An aspartate on a helix of the target, a CBS domain-containing protein, lay against several CDR3 residues of the starting binder, a 125-residue nanobody. The structures here were modeled, and every effect on binding is a prediction rather than a measurement.

Target sequence: MRNLQLFSTASVDHLLWSTKVQVAHMDSPALDIFTDFDVARPIVVDASTTAVGTGKIMEKTHAYMRLVIDKDDKFLGVVTMQELSHHNLLMTAKKLEHNIDEVLVTDVMVKREDLQAFDYDQIATAKVSDVVRILKENSLHHMLVIDHELHHIRGIIAASDLARKLSVPIEIHQRPSFSQIFNTAG

Starting nanobody: QVQLQESGGGLVQAGGSLRLSCAASGRTSSIQAIGWFRQAPGKEREFVAAIIWGGTAIKYVDSVKGRFTISRDNSKNTVYLEMNSLKPEDTAVYYCGALLNPLARPDREEVYNYWGQGTQVTVSS

Structure prediction before any mutation:
């Protein structure tokens, strides 16, 4: 048994910044820039949630997107602020003959069958440079990663995390918005 | 809001060529991709080609690979579909669409937010 002691912090004034440990290079494994949902839980919204309500929450939290799930945790699709725009909500409400406040997130989401993603096994053998090239070619800020073998959404690659991890400690890319950064700070 | 206007359709003999244009206006900075779709009489609208607005990625349906070329002129906010070696099977109304969500598949008509009015392409045998 050890007696733990407490020490004054008066003589220590530096925080250890994890970014030095997590620096990636273009030749680094692509998994170094990957947010694994096996480690970090995704931020989700329930299928019964209204689109207006989801938009308000995402604005307050500066969220880029939400993964839509049903009551059984089945993945249904994705919403971003694009699907939640006032224009899109009005058009959807008109089509459904509903008030805008009655439009559900499932009425506007990009459905699972209409999404694209990276394959986990490909990412596991790829380099950061391979991912960066595809993201640039497709003008992407985020991309889901699926595991075909286990049949689930395994994680996400976010532009803000990529920019931070690729910077030598003195360089930060500013391509992502502040709301995207806050959304990925989990 | 985004507005799209197609042009360049017409009647052409099999083996001939046409160039379609899709001029975009309005809030074009929100566009992720421009896609071309077509609908023949009695058939569902099908994907033809898409080009990423701010990138270099391009996708074609297999039946037009090697015959059709999609390209973009950023100075004119216009996407072109150059159709060569046309076949009677290519006869359809051609529509351009604007896709705004970067996570959506560009070959799915359901994800496109804005559409043009369409331009008729007729290929005589």
């Amino acid at each position: 048994m050890r007696n733990l002691q407490l020490f004054s912090t008066a003589s220590v004034d530096h925080l250890l910044w994890s970014t030095k440990v997590q620096v990636a290079h273009m030749d680094s494994p692509a998994l170094d820039i990957f947010t694994d949902f096996d480690v970090a839980r995704p931020i989700v919204v329930d299928a019964s949630t209204t689109a207006v309500g989801t938009g308000k929450i995402m604005e307050k939290t500066h969220a880029y997107m939400r993964l839509v799930i049903d009551k059984d945790d089945k993945f249904l699709g994705v919403v971003t602020m694009q699907e939640l725009s006032h224009h899109n909500l009005l058009m959807t409400a008109k089509k459904l003959e509903h008030n805008i406040d009655e439009v559900l997130v499932t009425d506007v989401m990009v459905k699972r069958e209409d999404l694209q993603a990276f394959d986990y096994d490909q990412i596991a053998t790829a380099k950061v440079s391979d991912v960066v090239r595809i993201l640039k070619e497709n003008s992407l800020h985020h991309m889901l990663v699926i595991d075909h073998e286990l049949h689930h959404i395994r994680g996400i690659i976010a532009a803000s995390d990529l920019a931070r991890k690729l910077s030598v400690p003195i360089e930060i890319h500013q391509r992502p918005s502040f709301s995207q950064i806050f959304n990925t700070a989990g | 809001q985004v507005q799209l206007q197609e042009s360049g359709g017409g009647l052409v003999q099999a083996g001939g060529s046409l160039r379609l244009s899709c001029a975009a206006s309005g809030r074009t900075s929100s566009i992720q991709a421009i896609g071309w779709f077509r609908q023949a009489p009695g058939k569902e609208r099908e994907f033809v080609a898409a080009i990423i607005w701010g990138g270099t990625a391009i996708k074609y349906v297999d039946s037009v690979k090697g015959r059709f070329t999609i390209s973009r002129d950023n100075s004119k906010n216009t996407v072109y579909l150059e159709m060569n070696s046309l076949k009677p099977e290519d006869t359809a109304v051609y529509y351009c669409g604007a896709l705004l969500n970067p996570l959506a598949r560009p070959d799915r008509e359901e994800v496109y937010n804005y559409w043009g009015q369409g331009t008729q392409v007729t290929v005589s045998s």

Numbering runs sequentially along each chain, without an antibody scheme. The aspartate was target D114, and the starting nanobody served as the first lead.

According to the prediction, R108S made the binder far worse at holding the target. In CDR3, R108 had formed a salt bridge with target D114, and with serine the nanobody could not be placed reliably. Serine probably offered too little reach to maintain contact with that helix.

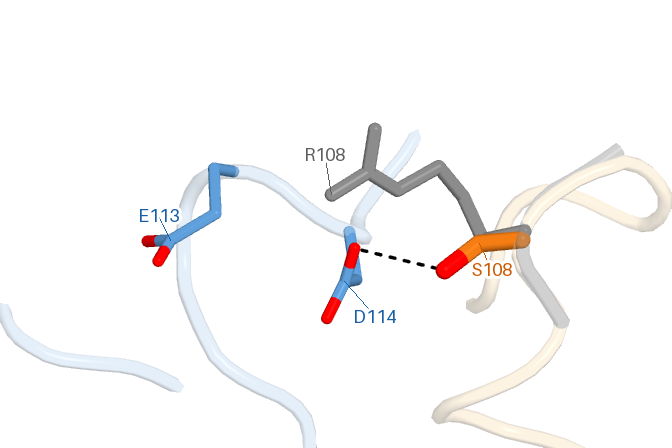
R108S beside target E113 and D114, with the old side chain in gray, the new one in orange and target residues in blue. In every panel, a dashed line is a polar contact in that particular model; the discussion ignores those that don't recur across predictions.

The E109P variant was predicted to be a better binder than the current lead and replaced it. Neither residue at this CDR3 position touched the target consistently, so contacts did not explain the gain. Proline may have stiffened the loop, or removing a negative charge may have helped near an acidic surface.

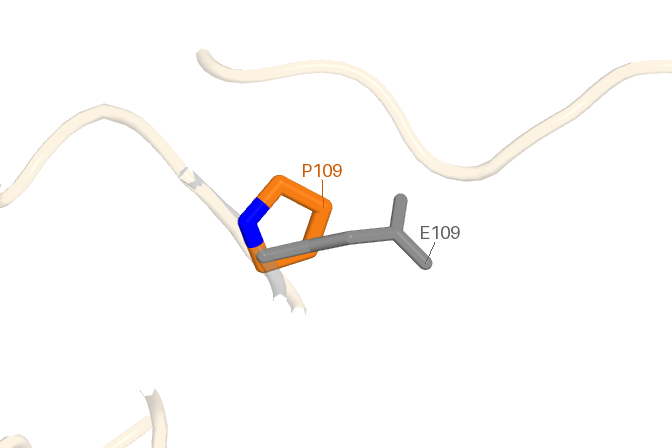
E109P, with no target residue close enough to be drawn.

L103F was expected to strengthen the complex and was carried forward. In CDR3, leucine had rested against target M143 and shared a backbone hydrogen bond with Q116. Phenylalanine kept that bond and contacted target Y64, M65, V78, T80, H142 and L144. Its broad ring probably covered this partly hydrophobic strand surface more fully.

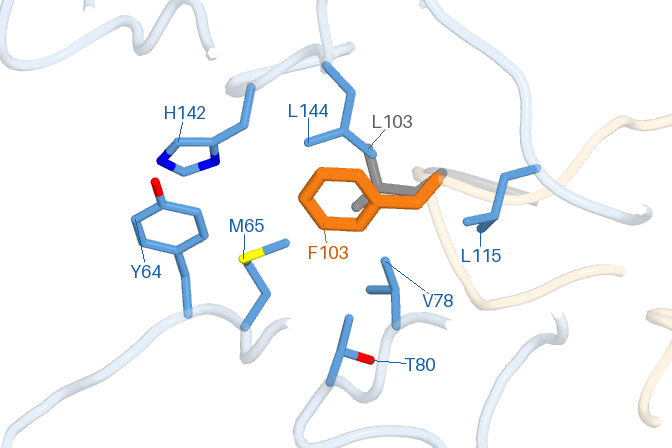
L103F among target Y64, M65, V78, T80, L115, H142 and L144.

Against the current lead, the F103S variant lost heavily on predicted affinity. The ring that had lain across the target's strands was gone, and no dependable binding arrangement emerged. A small polar side chain presumably could not replace that packing.

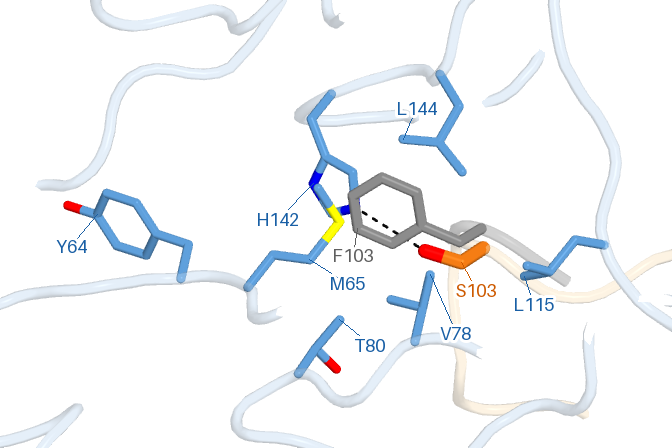
F103S among target Y64, M65, V78, T80, L115, H142 and L144.

The prediction indicated that E110R made the binder better at holding the target, and this variant became the current lead. The CDR3 glutamate had placed a negative charge near target D114. Arginine instead formed salt bridges with target E113 and D114 and packed against the latter. Turning repulsion into attraction apparently outweighed the nearness of the target's positive K111.

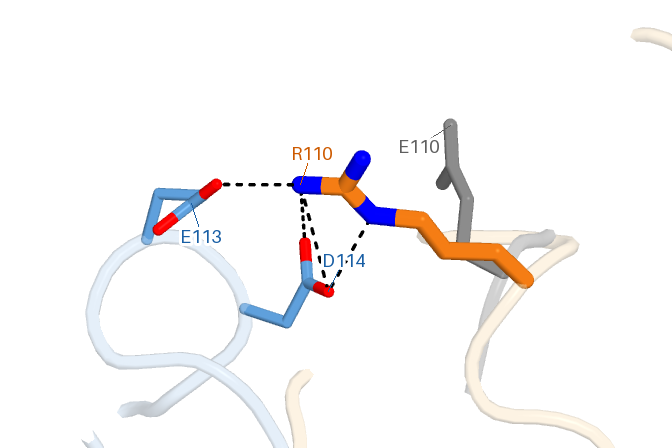
E110R beside target E113 and D114.

The G55L+Y114W variant was modeled as a far worse binder than the current lead. In CDR2, G55 had only grazed target K136, E137 and S139, while the binder's Y114 in CDR3 had leaned on target H87. The variant had no well-defined position on the target. Either larger side chain might have crowded the interface, but their effects were not separated.

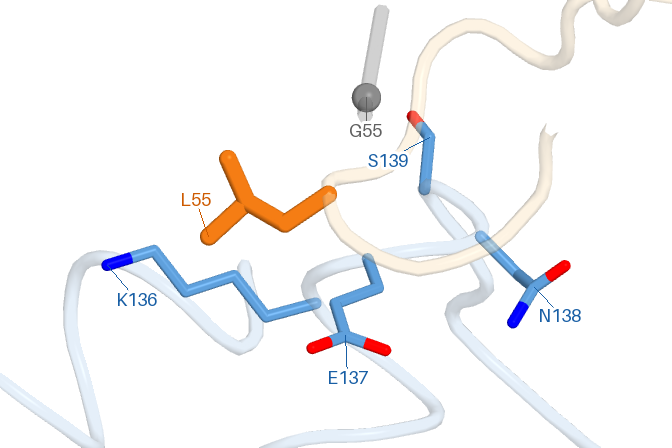
G55L near target K136, E137, N138 and S139, with the variant laid onto the earlier design's pose.

Q32H+N101R was expected to strengthen the complex, and both mutations were kept. In CDR1, Q32 had hydrogen-bonded to the backbone of target N138, whereas histidine lay against S139. In CDR3, R101 replaced asparagine's hydrogen bond to target E83 with a salt bridge and still contacted E83 and V110. Elsewhere, binder A57 gained packing against target E137, while F103 lost its bond to target Q116 and its contact with L144. The new charge pair plausibly helped, although neither mutation was tested alone.

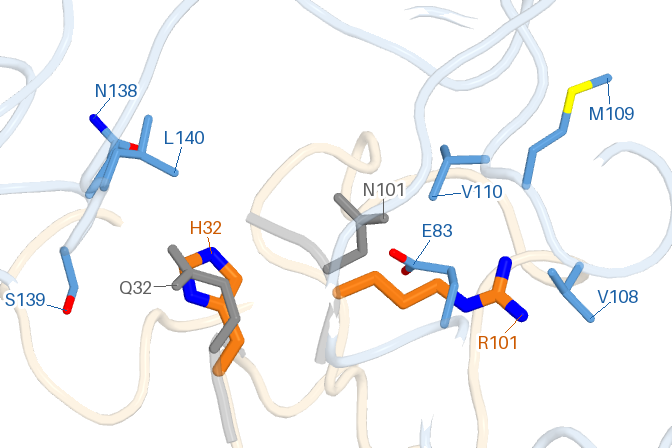
Q32H+N101R with target E83, V108, M109, V110, N138, S139 and L140.

Against the current lead, the R108L variant roughly tied on predicted affinity and was not adopted. Leucine gave up the salt bridge to target D114 and a hydrogen bond to the E113 backbone, but packed against D114. Binder R110 also lost its bridge to E113 and its proximity to K111. Compared with serine, this suggested that bulk could substitute for charge at position 108, though R110, absent from the serine variant, may have cushioned the loss.

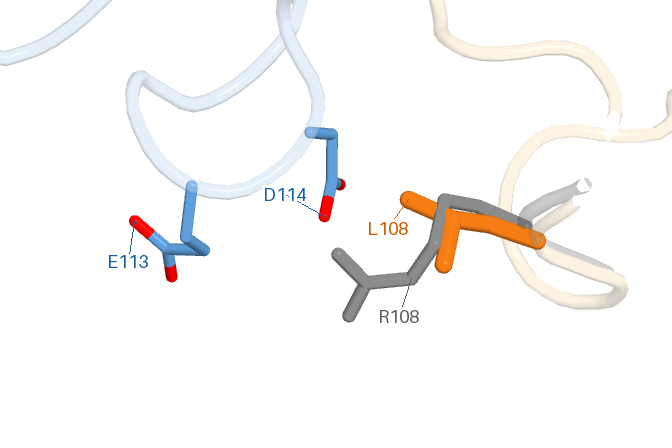
R108L beside target E113 and D114.

According to the prediction, P106A left the binder about as good at holding the target, and the current lead stood. The CDR3 proline had only brushed target Q116, and alanine made no lasting contact, although binder F103 picked up target Y64. The proline ring therefore seemed to contribute little.

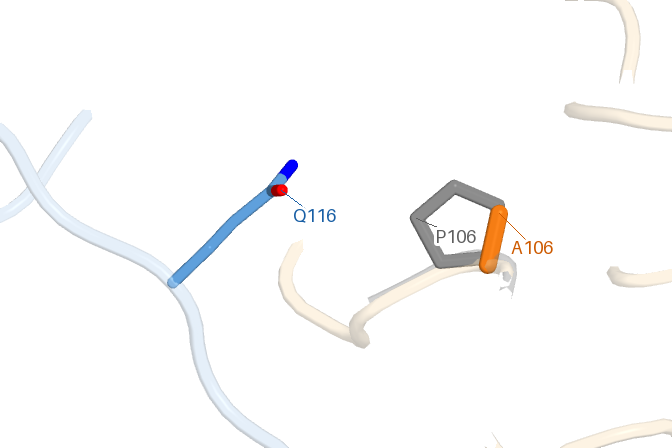
P106A near target Q116.

The F103G variant was computed to be a worse binder than the current lead. Phenylalanine had covered target M65, V78, T80 and H142, whereas glycine merely skimmed D114, L115 and Q116. Binder L100 also lost contact with target Q82, and R101 lost its salt bridge to E83. The ring thus appeared to steady neighboring loop residues as well as supplying its own packing.

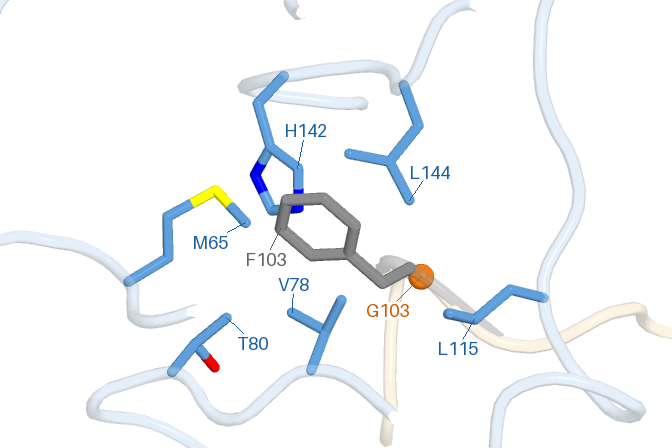
F103G among target M65, V78, T80, L115, H142 and L144.

R101E+F103G was expected to weaken the complex greatly, and it yielded no trustworthy docked structure. The pair removed the ring from the target's strands and put a negative charge where arginine had paired with target E83. Because F103G alone had cost less, the glutamate probably added to the damage through repulsion.

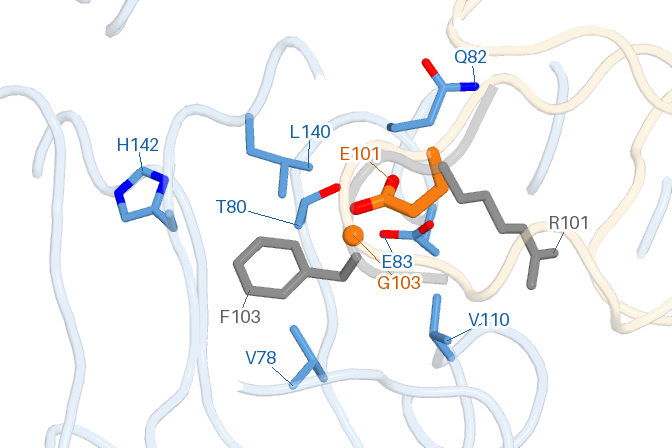
R101E+F103G near target V78, T80, Q82, E83, V110, L140 and H142, with the variant laid onto the earlier design's pose.

Against the current lead, the R105I variant lost on predicted affinity. Isoleucine preserved this CDR3 position's backbone hydrogen bond with target D114 and its packing along D114, L115 and Q116. However, the salt bridges from binder R101 to target E83 and from binder R110 to target E113 disappeared, even as F103 regained contacts with target Y64 and Q116. The cost may have been indirect, with the beta-branched side chain shifting the loop.

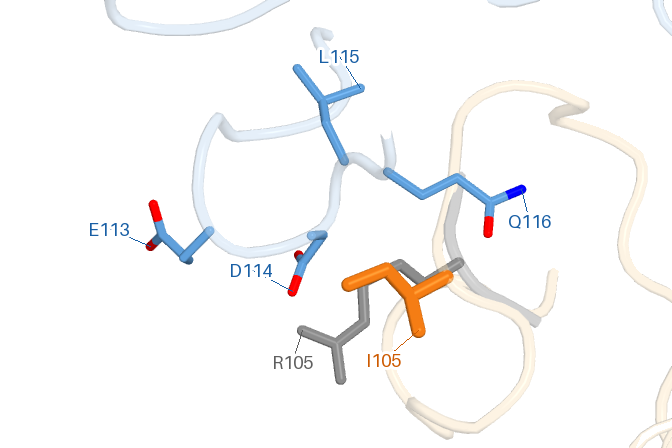
R105I beside target E113, D114, L115 and Q116.

In the prediction, R110K made the binder no clearly better or worse at holding the target, so arginine stayed. Lysine retained the salt bridges to target E113 and D114, while shedding both the packing against them and the unfavorable approach to K111. Positive charge seemed to matter more here than side-chain shape.

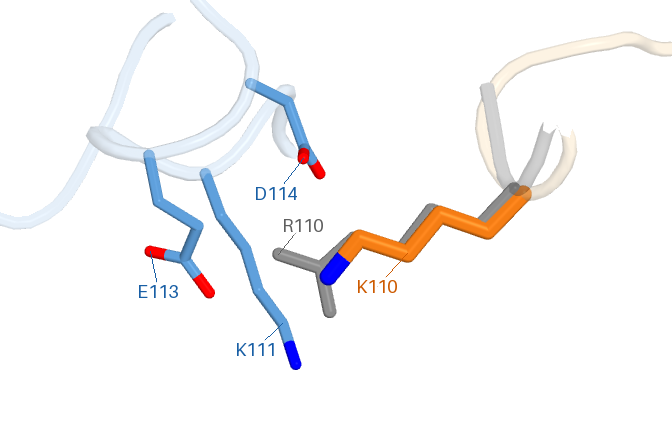
R110K beside target K111, E113 and D114.

The A104D variant was predicted to be a much worse binder than the current lead. The CDR3 alanine had made only glancing contact with target V110, D114 and Q116, and aspartate brought a like charge close to D114. Binder Q1 and L100 lost their contacts with target H87 and Q82, and R101 lost its salt bridge. New contacts, including hydrogen bonds to target S139 and V108, did not compensate. Repulsion probably displaced the loop.

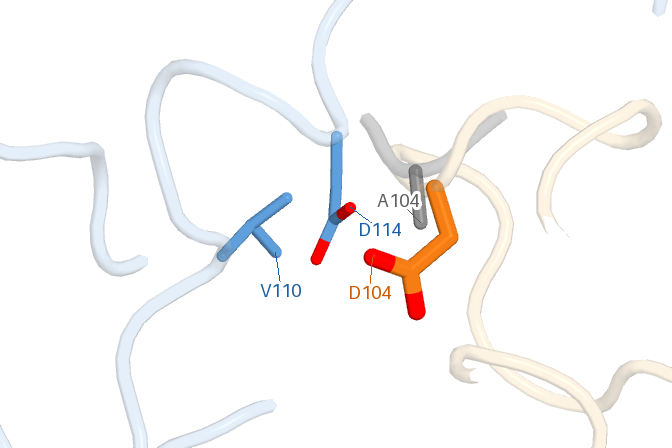
A104D beside target V110 and D114.

H32Y+R105I was expected to weaken the complex severely. Tyrosine extended histidine's contact with target S139 to N138 and L140 and hydrogen-bonded to the N138 backbone. Isoleucine again kept its local contacts, while the binder's salt bridges to target E83 and E113 were lost. The drop exceeded that of R105I alone, suggesting that tyrosine was harmful in this combination, for reasons its added contacts did not reveal.

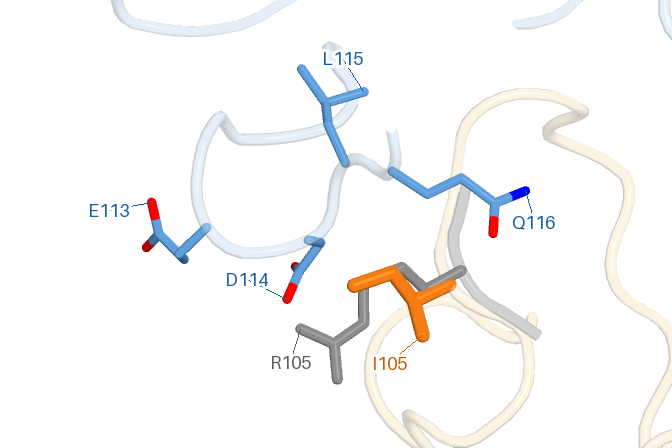
R105I from the H32Y+R105I variant, beside target E113, D114, L115 and Q116.

The best design overall carried Q32H+N101R+L103F+E109P+E110R. It was predicted to bind far better than the starting nanobody, and its interface was modeled with confidence.

Final nanobody: QVQLQESGGGLVQAGGSLRLSCAASGRTSSIHAIGWFRQAPGKEREFVAAIIWGGTAIKYVDSVKGRFTISRDNSKNTVYLEMNSLKPEDTAVYYCGALLRPFARPDRPRVYNYWGQGTQVTVSS

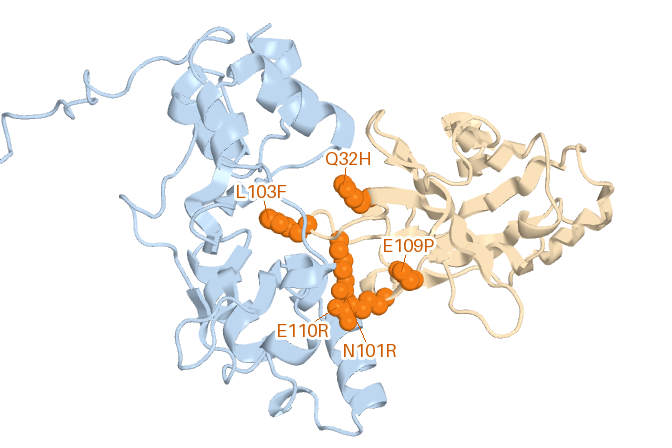
The final complex, with the target in pale blue, the binder in pale orange and the side chains that differ from the start as orange spheres.

Taken together, the predictions favored a CDR3 that combined aromatic packing with positive charge. They preferred phenylalanine at binder position 103, over target M65, V78, T80 and H142, and arginine or lysine at 110, facing target E113 and D114. Arginine was better than isoleucine at 105, position 108 accepted arginine or leucine against D114, and proline was better than glutamate at 109. R101, opposite target E83, was favored jointly with H32, while the unchanged CDR2 residues I52, T56 and A57 held target E137 and N138. The predictions disfavored small side chains at 103 and 108, acidic residues at 104, 110 and probably 101, and the combinations G55L+Y114W and H32Y+R105I.